Engineer: This site on a bacterial aspartyl protease mixes flexible, positively charged side chains with a small nonpolar patch along a strand. How does an 89-residue minibinder cope with both?

The target: MKKKELKIIGWREELSLPDLGGTDIKVKVDSGAKTSSLHAFDLESYSRLGVHFVKFNIHTVKKKREVSIPCKAKVLEYRNIKSSNGQVERRPVIETRVKLLDEVWIIELTLSNRDEMGFKMLLGREAIKNRFLINPGKSFYCNKKGVKK

The starting binder: LEIGSRFYVFKGESEEEFREIAKDYNLVIIEDEEAVKELKDFAIEEGVFSYDISDADVSGFEYIDEDTGELHYALRVRKDGRYELTLFE

Modelled complex:
Amino acid sequence: MKKKELKIIGWREELSLPDLGGTDIKVKVDSGAKTSSLHAFDLESYSRLGVHFVKFNIHTVKKKREVSIPCKAKVLEYRNIKSSNGQVERRPVIETRVKLLDEVWIIELTLSNRDEMGFKMLLGREAIKNRFLINPGKSFYCNKKGVKK
Amino acid sequence: LEIGSRFYVFKGESEEEFREIAKDYNLVIIEDEEAVKELKDFAIEEGVFSYDISDADVSGFEYIDEDTGELHYALRVRKDGRYELTLFE
Repeated sequence: MKKKELKIIGWREELSLPDLGGTDIKVKVDSGAKTSSLHAFDLESYSRLGVHFVKFNIHTVKKKREVSIPCKAKVLEYRNIKSSNGQVERRPVIETRVKLLDEVWIIELTLSNRDEMGFKMLLGREAIKNRFLINPGKSFYCNKKGVKK
Repeated sequence: LEIGSRFYVFKGESEEEFREIAKDYNLVIIEDEEAVKELKDFAIEEGVFSYDISDADVSGFEYIDEDTGELHYALRVRKDGRYELTLFE
């Protein structure tokens, strides 16, 4: 039997999106949501040689100042997502690496033109399963010294 | 020029805000018009700014990353009393 130790994270954390250039992204850990989502703005879809792409911007912080990062990504698919108000939205889905604690892995990420209750990102069930245990009483477990390397 | 492909965009409406950012990063003006044109052409090709900058008034800058010692470039565009500043890292 292969031993697997799941690392502990809080109900909210800060993570990095190295492929997109985002650091210190506040994320809500949401096991009730299947797929992760990211607040993106100025979304512009385009096609090149039969492949779908999306151009978008994300917010991050650099030297204590808010900045935006222009991004481009291949669209894996468009997915119908039912929001908390019951409306169905068609959102692009991308693949990207995420870094949290000493873990770096690929997740699927829907792009939403709205944040969720002050969070730029939701980390969904598919991204956390078999990797983390959630401590709902803690926040920012990953801000401990030496953890964000 | 070795221009970075990671972009960080500041948007603002005041020269005072820009001066604070310029001081924080220790931005140094690039006087070489060919170098500034190279930065401008790169920014246009990559679609970094929110509007067409082909005819815009631009200023180029260089700066040193205090942590790594790497040389980086920046480009400022002014239009209608507003600015956008892109760092190329």

Analyst: It lays its first strand along the target's Ser68, with aromatic side chains against the patch and acids beside Lys62, Arg65 and Lys72. Every structure and binding change here is a computational prediction, not an observation.

Engineer: What happens with binder edits Tyr8 to Asp and Val48 to Trp?

Analyst: A large predicted loss. Strand residue Tyr8 rests against the target's Lys62 and Ile69, while loop residue Val48 grazes its Pro70. The candidate has no reliable placement; losing the ring or crowding the loop could be responsible.

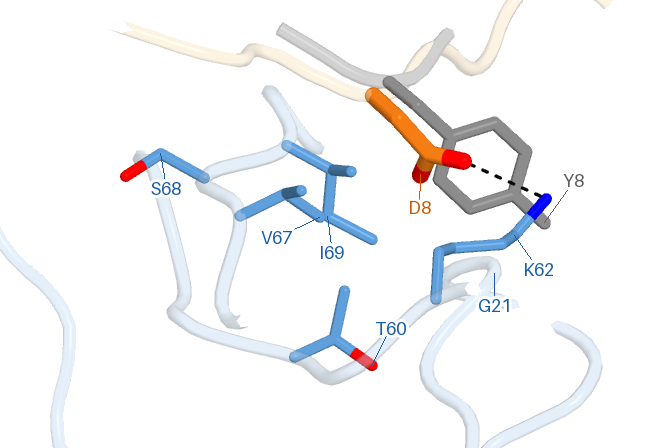
Binder Tyr8 to Asp near target Lys62 and Ile69, with the old side chain gray, the new one orange and target residues blue. These views use one predicted model apiece and draw its polar contacts as dashes; some don't hold up in repeat predictions, and the text doesn't count them.

Engineer: And Ile21 to Val with Leu87 to Phe?

Analyst: Predicted binding is about the same, so the start remains the current lead. In the first helix, the smaller Val21 still reaches the target's Arg65. Phe87, on the fourth strand, gives up leucine's contact with target Lys62, and binder Asp24 loses its hydrogen bond to the target's Lys63 backbone. Neither contact seems essential.

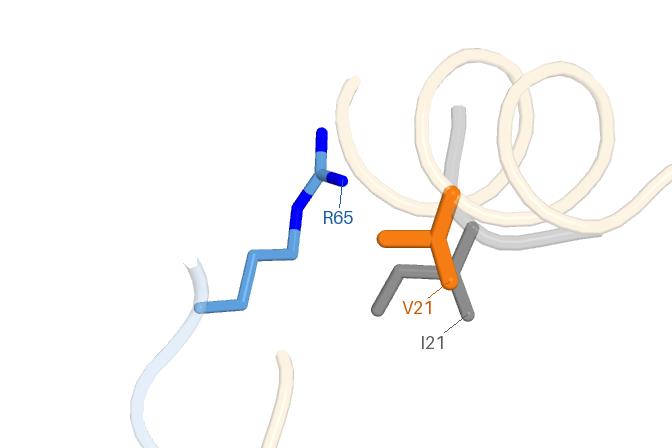
Binder Ile21 to Val beside target Arg65.

Engineer: Phe10 to Leu with Asp24 to Arg?

Analyst: That is predicted to destabilize the complex greatly. Strand residue Phe10 covers the target's Arg65 and Val67, and helix residue Asp24 forms a salt bridge with that arginine. The new geometry is uncertain, but the pair removes a ring and puts like charges close together.

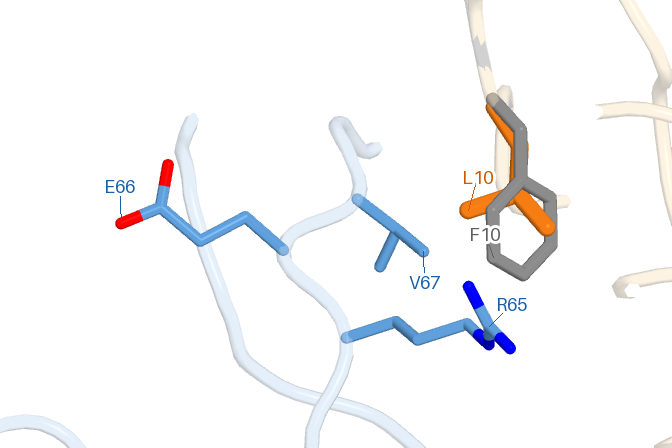
Binder Phe10 to Leu, overlaid on the earlier pose, near target Arg65 and Val67.

Engineer: Suppose Ile21 and Asp24 both become Tyr.

Analyst: The modelled interaction gets much weaker, with no dependable docking. Both helix positions face the target's Arg65. Tyrosine cannot replace the salt bridge, and two large rings may crowd that space.

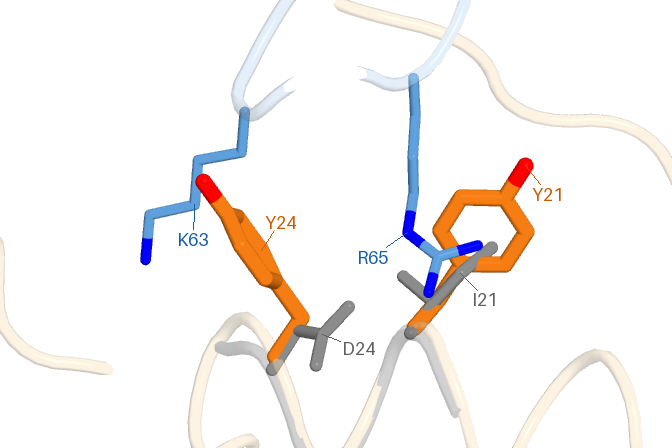
Binder Ile21 to Tyr and Asp24 to Tyr, overlaid on the earlier pose, near target Lys63 and Arg65.

Engineer: How about Phe7 to Leu and Tyr8 to Gln?

Analyst: They are predicted to diminish binding sharply. These strand neighbours cover the target's Pro70 and Ile69, respectively. The candidate's placement is unresolved, perhaps because too much nonpolar surface goes with the rings.

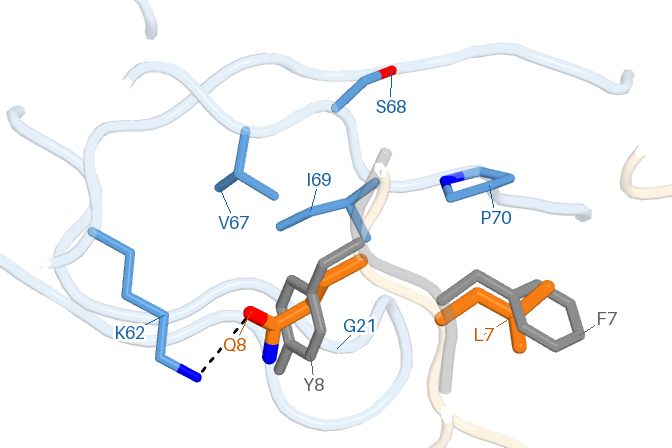
Binder Phe7 to Leu and Tyr8 to Gln near target Lys62, Ile69 and Pro70.

Engineer: Asp24 to Glu with Leu87 to Glu?

Analyst: The predicted loss is large. Asp24 pairs with the target's Arg65, and Leu87 touches its Lys62. Acids sound suitable for both, yet no credible complex emerges. Extra reach at 24 or charge at a nonpolar position may be the trouble.

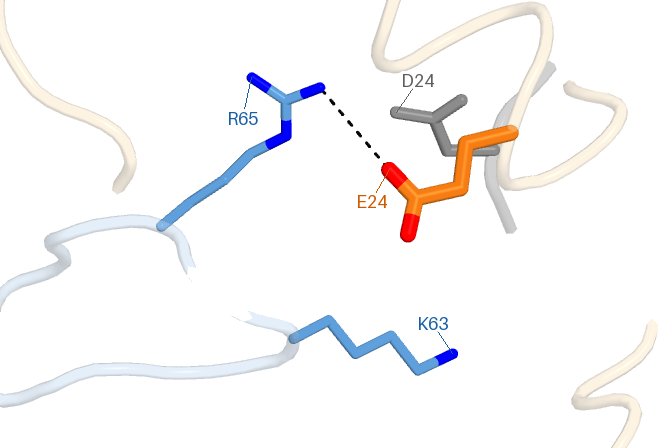
Binder Asp24 to Glu near target Lys63 and Arg65.

Engineer: What about Val9 to Trp and Val48 to Phe?

Analyst: The modelled interaction gets weaker. Val9 makes a backbone hydrogen bond with the target's Ser68 and touches its Pro70, which Val48 also brushes. The new arrangement is uncertain; bulky rings might hold the strands apart.

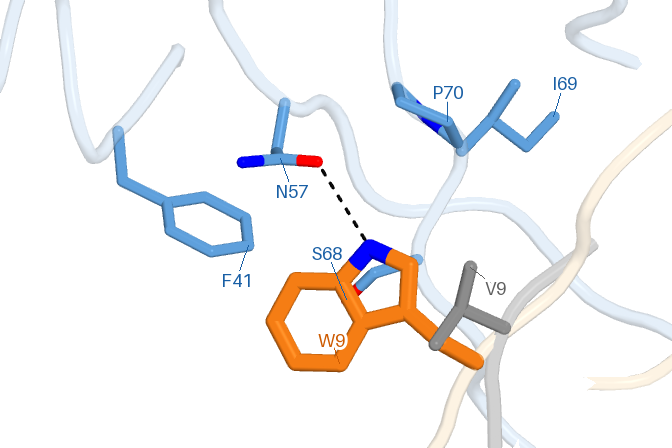
Binder Val9 to Trp near target Ser68 and Pro70.

Engineer: Leu87 to Ile together with Glu89 to Lys?

Analyst: This is predicted to destabilize the complex severely, leaving no trustworthy pose. Leu87 touches the target's Lys62, and terminal Glu89 forms a salt bridge with it. Turning attraction into repulsion is a plausible cause, though the isoleucine may contribute.

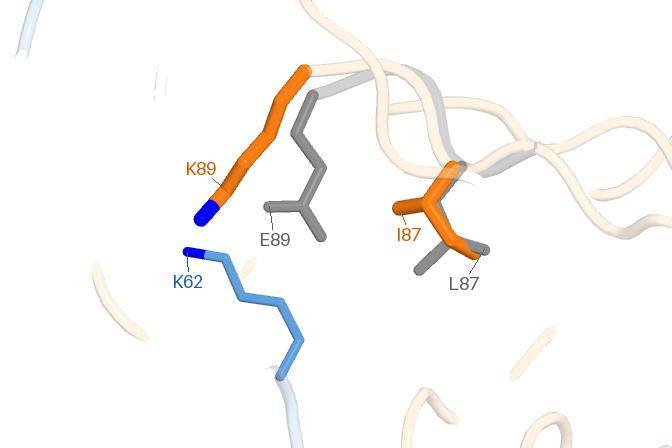
Binder Leu87 to Ile and Glu89 to Lys beside target Lys62.

Engineer: And Arg6 to Glu with Tyr8 to Gln?

Analyst: The pair is predicted to diminish binding. Loop residue Arg6 hydrogen-bonds to the target's Pro18 backbone and lies against its Gly21. Glutamate's side chain cannot donate that bond, and the ring at 8 goes too. With the placement unsettled, the effects are inseparable.

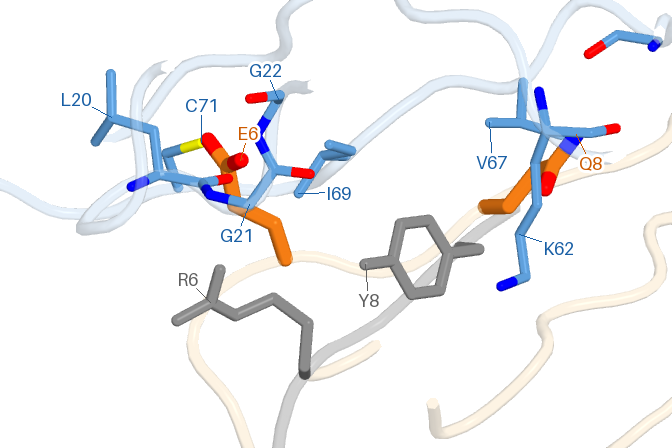
Binder Arg6 to Glu and Tyr8 to Gln, overlaid on the earlier pose, near target Gly21, Lys62 and Ile69.

Engineer: Tyr8 to Phe and Tyr25 to Asp?

Analyst: The modelled interaction becomes far weaker, and the docking unreliable. Phe8 keeps a ring, but helix residue Tyr25 loses the one lying against the target's Lys62 and Lys63. Lysines have long nonpolar stems, which a short acid would cover poorly.

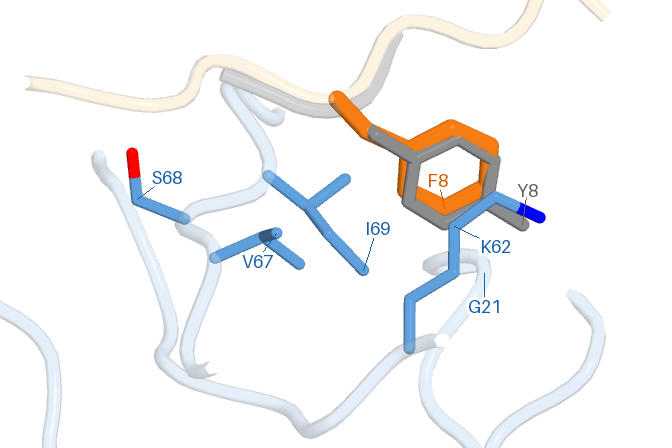
Binder Tyr8 to Phe, overlaid on the earlier pose, near target Lys62 and Ile69.

Engineer: What do Phe7 to Met and Phe10 to Tyr do?

Analyst: They are predicted to boost binding, and this candidate becomes the current lead. Met7 keeps the contact with target Pro70. Tyr10 still covers the target's Arg65 and Val67 and adds a hydrogen bond to its Lys62 backbone, while binder Asp24 loses its bond to target Lys63. The new hydroxyl is an appealing explanation, but methionine may share the credit.

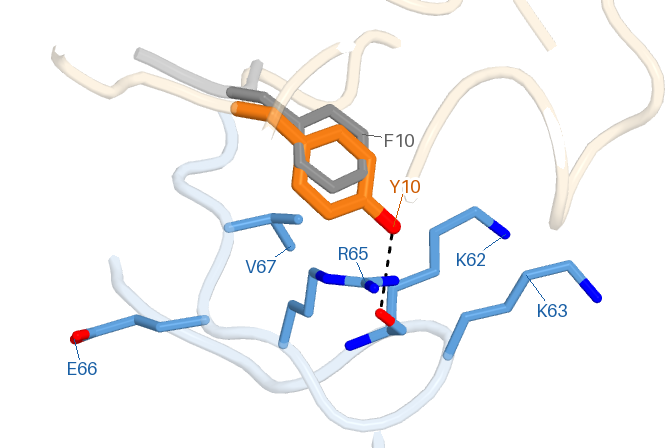
Binder Phe10 to Tyr near target Lys62, Arg65 and Val67.

Engineer: From there, Val9 to Tyr and Glu89 to Trp?

Analyst: A large predicted loss, without a convincing bound arrangement. A ring at 9 may obstruct the strand pairing with target Ser68, and Trp89 has no charge to offer target Lys62.

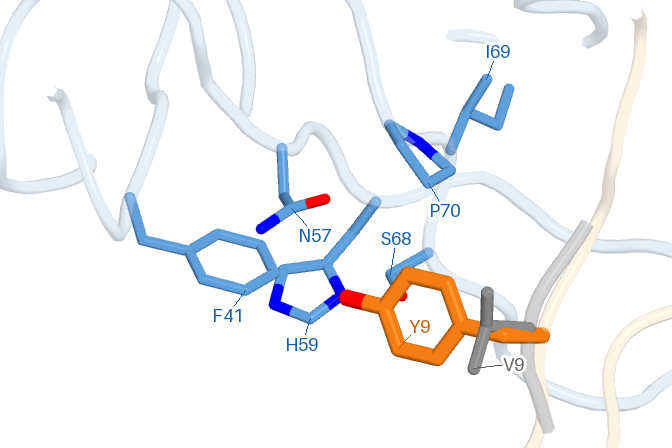
Binder Val9 to Tyr, overlaid on the earlier pose, near target Ser68 and Pro70.

Engineer: Tyr8 to Phe with Ile21 to Val?

Analyst: Predicted binding is essentially unchanged, and the current lead stays. Phe8 retains the target's Lys62 and Ile69, and Val21 its Arg65. The hydroxyl at 8 looks dispensable, which points toward Tyr25 to Asp in the earlier loss, although the background differs.

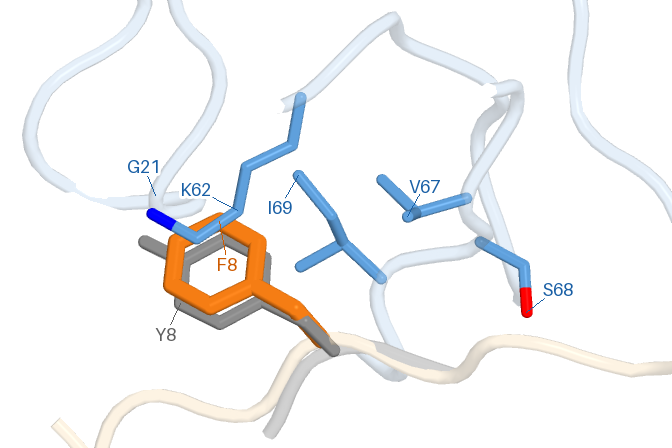
Binder Tyr8 to Phe near target Lys62 and Ile69.

Engineer: And Tyr8 to Met with the binder's Glu66 to Asp?

Analyst: That is predicted to diminish binding greatly, and the pose becomes doubtful. Loop residue Glu66 only skims the target's Lys63, whereas Tyr8 sits against its Lys62 and Ile69. A flexible chain may be a poor substitute for a flat ring, though neither edit is isolated.

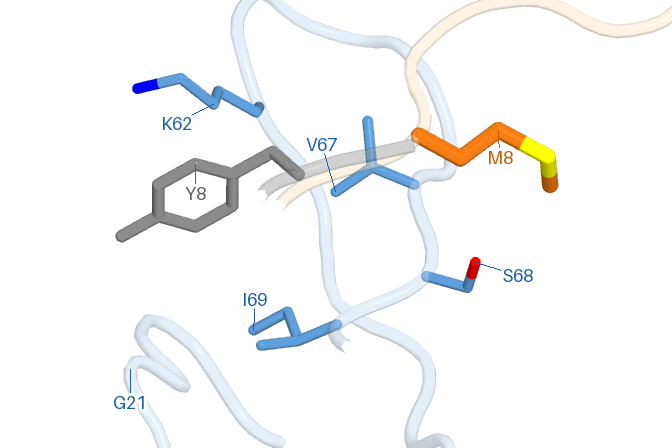
Binder Tyr8 to Met, overlaid on the earlier pose, near target Lys62 and Ile69.

Engineer: Glu20 to Val and Glu66 to Tyr, both on the binder?

Analyst: They are predicted to destabilize the complex. In the current lead, helix residue Glu20 forms a salt bridge with the target's Arg65, which valine hardly reaches. Tyr66 finds no lasting partner. Binder Tyr8 and Leu87 gain contacts with target Val67 and Lys62, respectively, apparently too little to offset the lost acids.

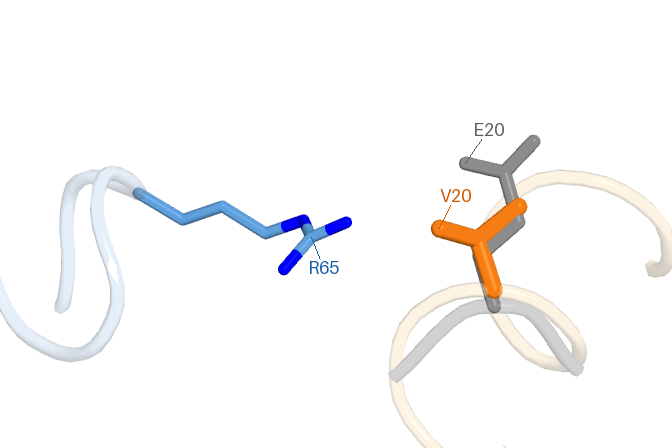
Binder Glu20 to Val beside target Arg65.

Engineer: Val9 to Ile with Arg76 to Leu?

Analyst: The modelled interaction gets stronger, making this the current lead. Ile9 keeps the backbone bond to the target's Ser68 and the contact with its Pro70, and now also nestles against Ser68. Isoleucine adds a carbon while keeping valine's strand-friendly branching. Position 76, on the third strand, has no persistent target contact either way, but could help indirectly.

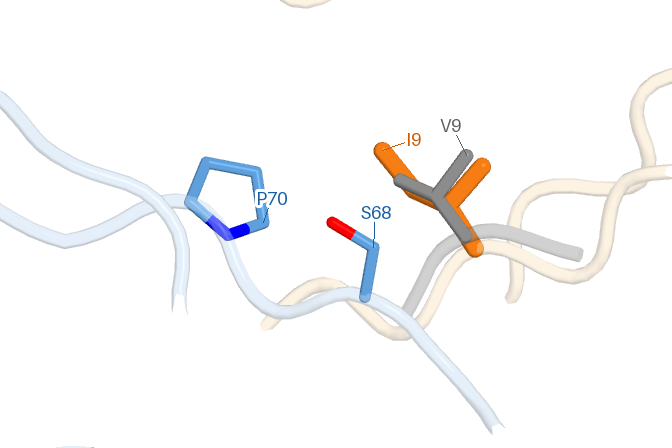
Binder Val9 to Ile near target Ser68 and Pro70.

Engineer: What about Phe49 to Leu and Thr86 to Ile?

Analyst: A predicted gain, and both edits join the current lead. Neither loop position 49 nor strand position 86 steadily touches the target, before or after, so the contacts do not explain it.

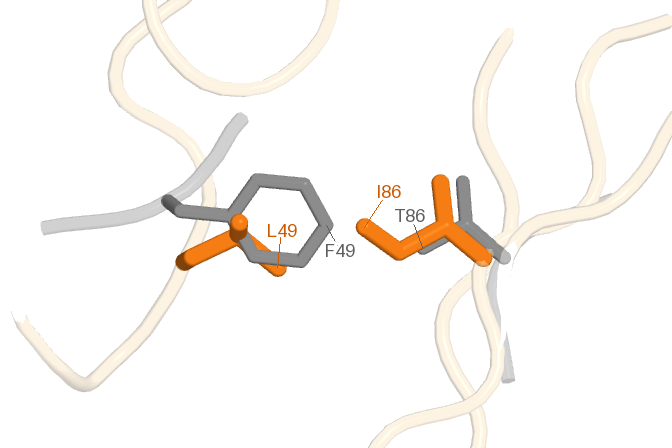
Binder Phe49 to Leu and Thr86 to Ile, with no target residue close enough to draw.

Engineer: Which design comes out best overall?

Analyst: That one, carrying Met7, Ile9, Tyr10, Leu49, Leu76 and Ile86. Its predicted binding is far stronger than the start's, and its interface is modelled with confidence.

Its sequence: LEIGSRMYIYKGESEEEFREIAKDYNLVIIEDEEAVKELKDFAIEEGVLSYDISDADVSGFEYIDEDTGELHYALLVRKDGRYELILFE

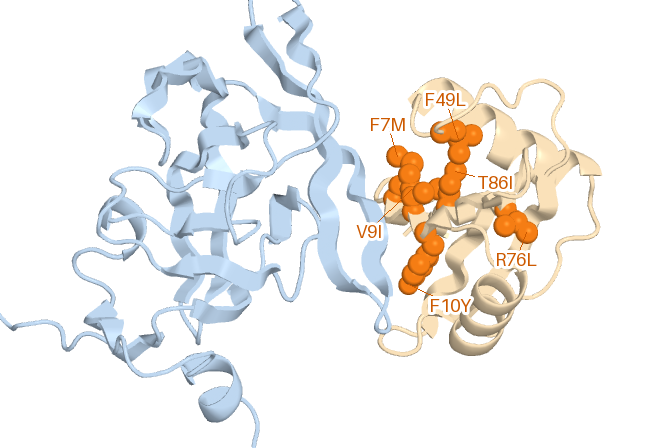
The whole final complex, with the target pale blue, the binder pale orange and side chains that differ from the start as orange spheres.

Engineer: So what does this target want from a binder?

Analyst: The predictions favor a strand paired with the target's Ser68, with compact, branched Ile9 and nonpolar Met7 against its Pro70. They favor an aromatic ring at binder position 8 over the target's Lys62, Val67 and Ile69, and Tyr10 covering its Arg65 and Val67 while bonding to its Lys62 backbone. Binder Arg6 adds a hydrogen bond to the target's Asp19 backbone.

Around that strand, binder Ile21 or Val21 suits the target's Arg65, and Tyr25 its Lys62 and Lys63. Acids complete the rim: binder Glu20 and Asp24 meet target Arg65, Glu46 meets Lys72, Glu66 meets Lys63, and Glu89 meets Lys62.

Since the edits come in pairs, individual causes remain inferences. The predictions argue against large rings at 9, losing the rings at 8 or 25, replacing the acids at 20, 24 or 89, and assuming that any added acid helps just because a lysine is nearby.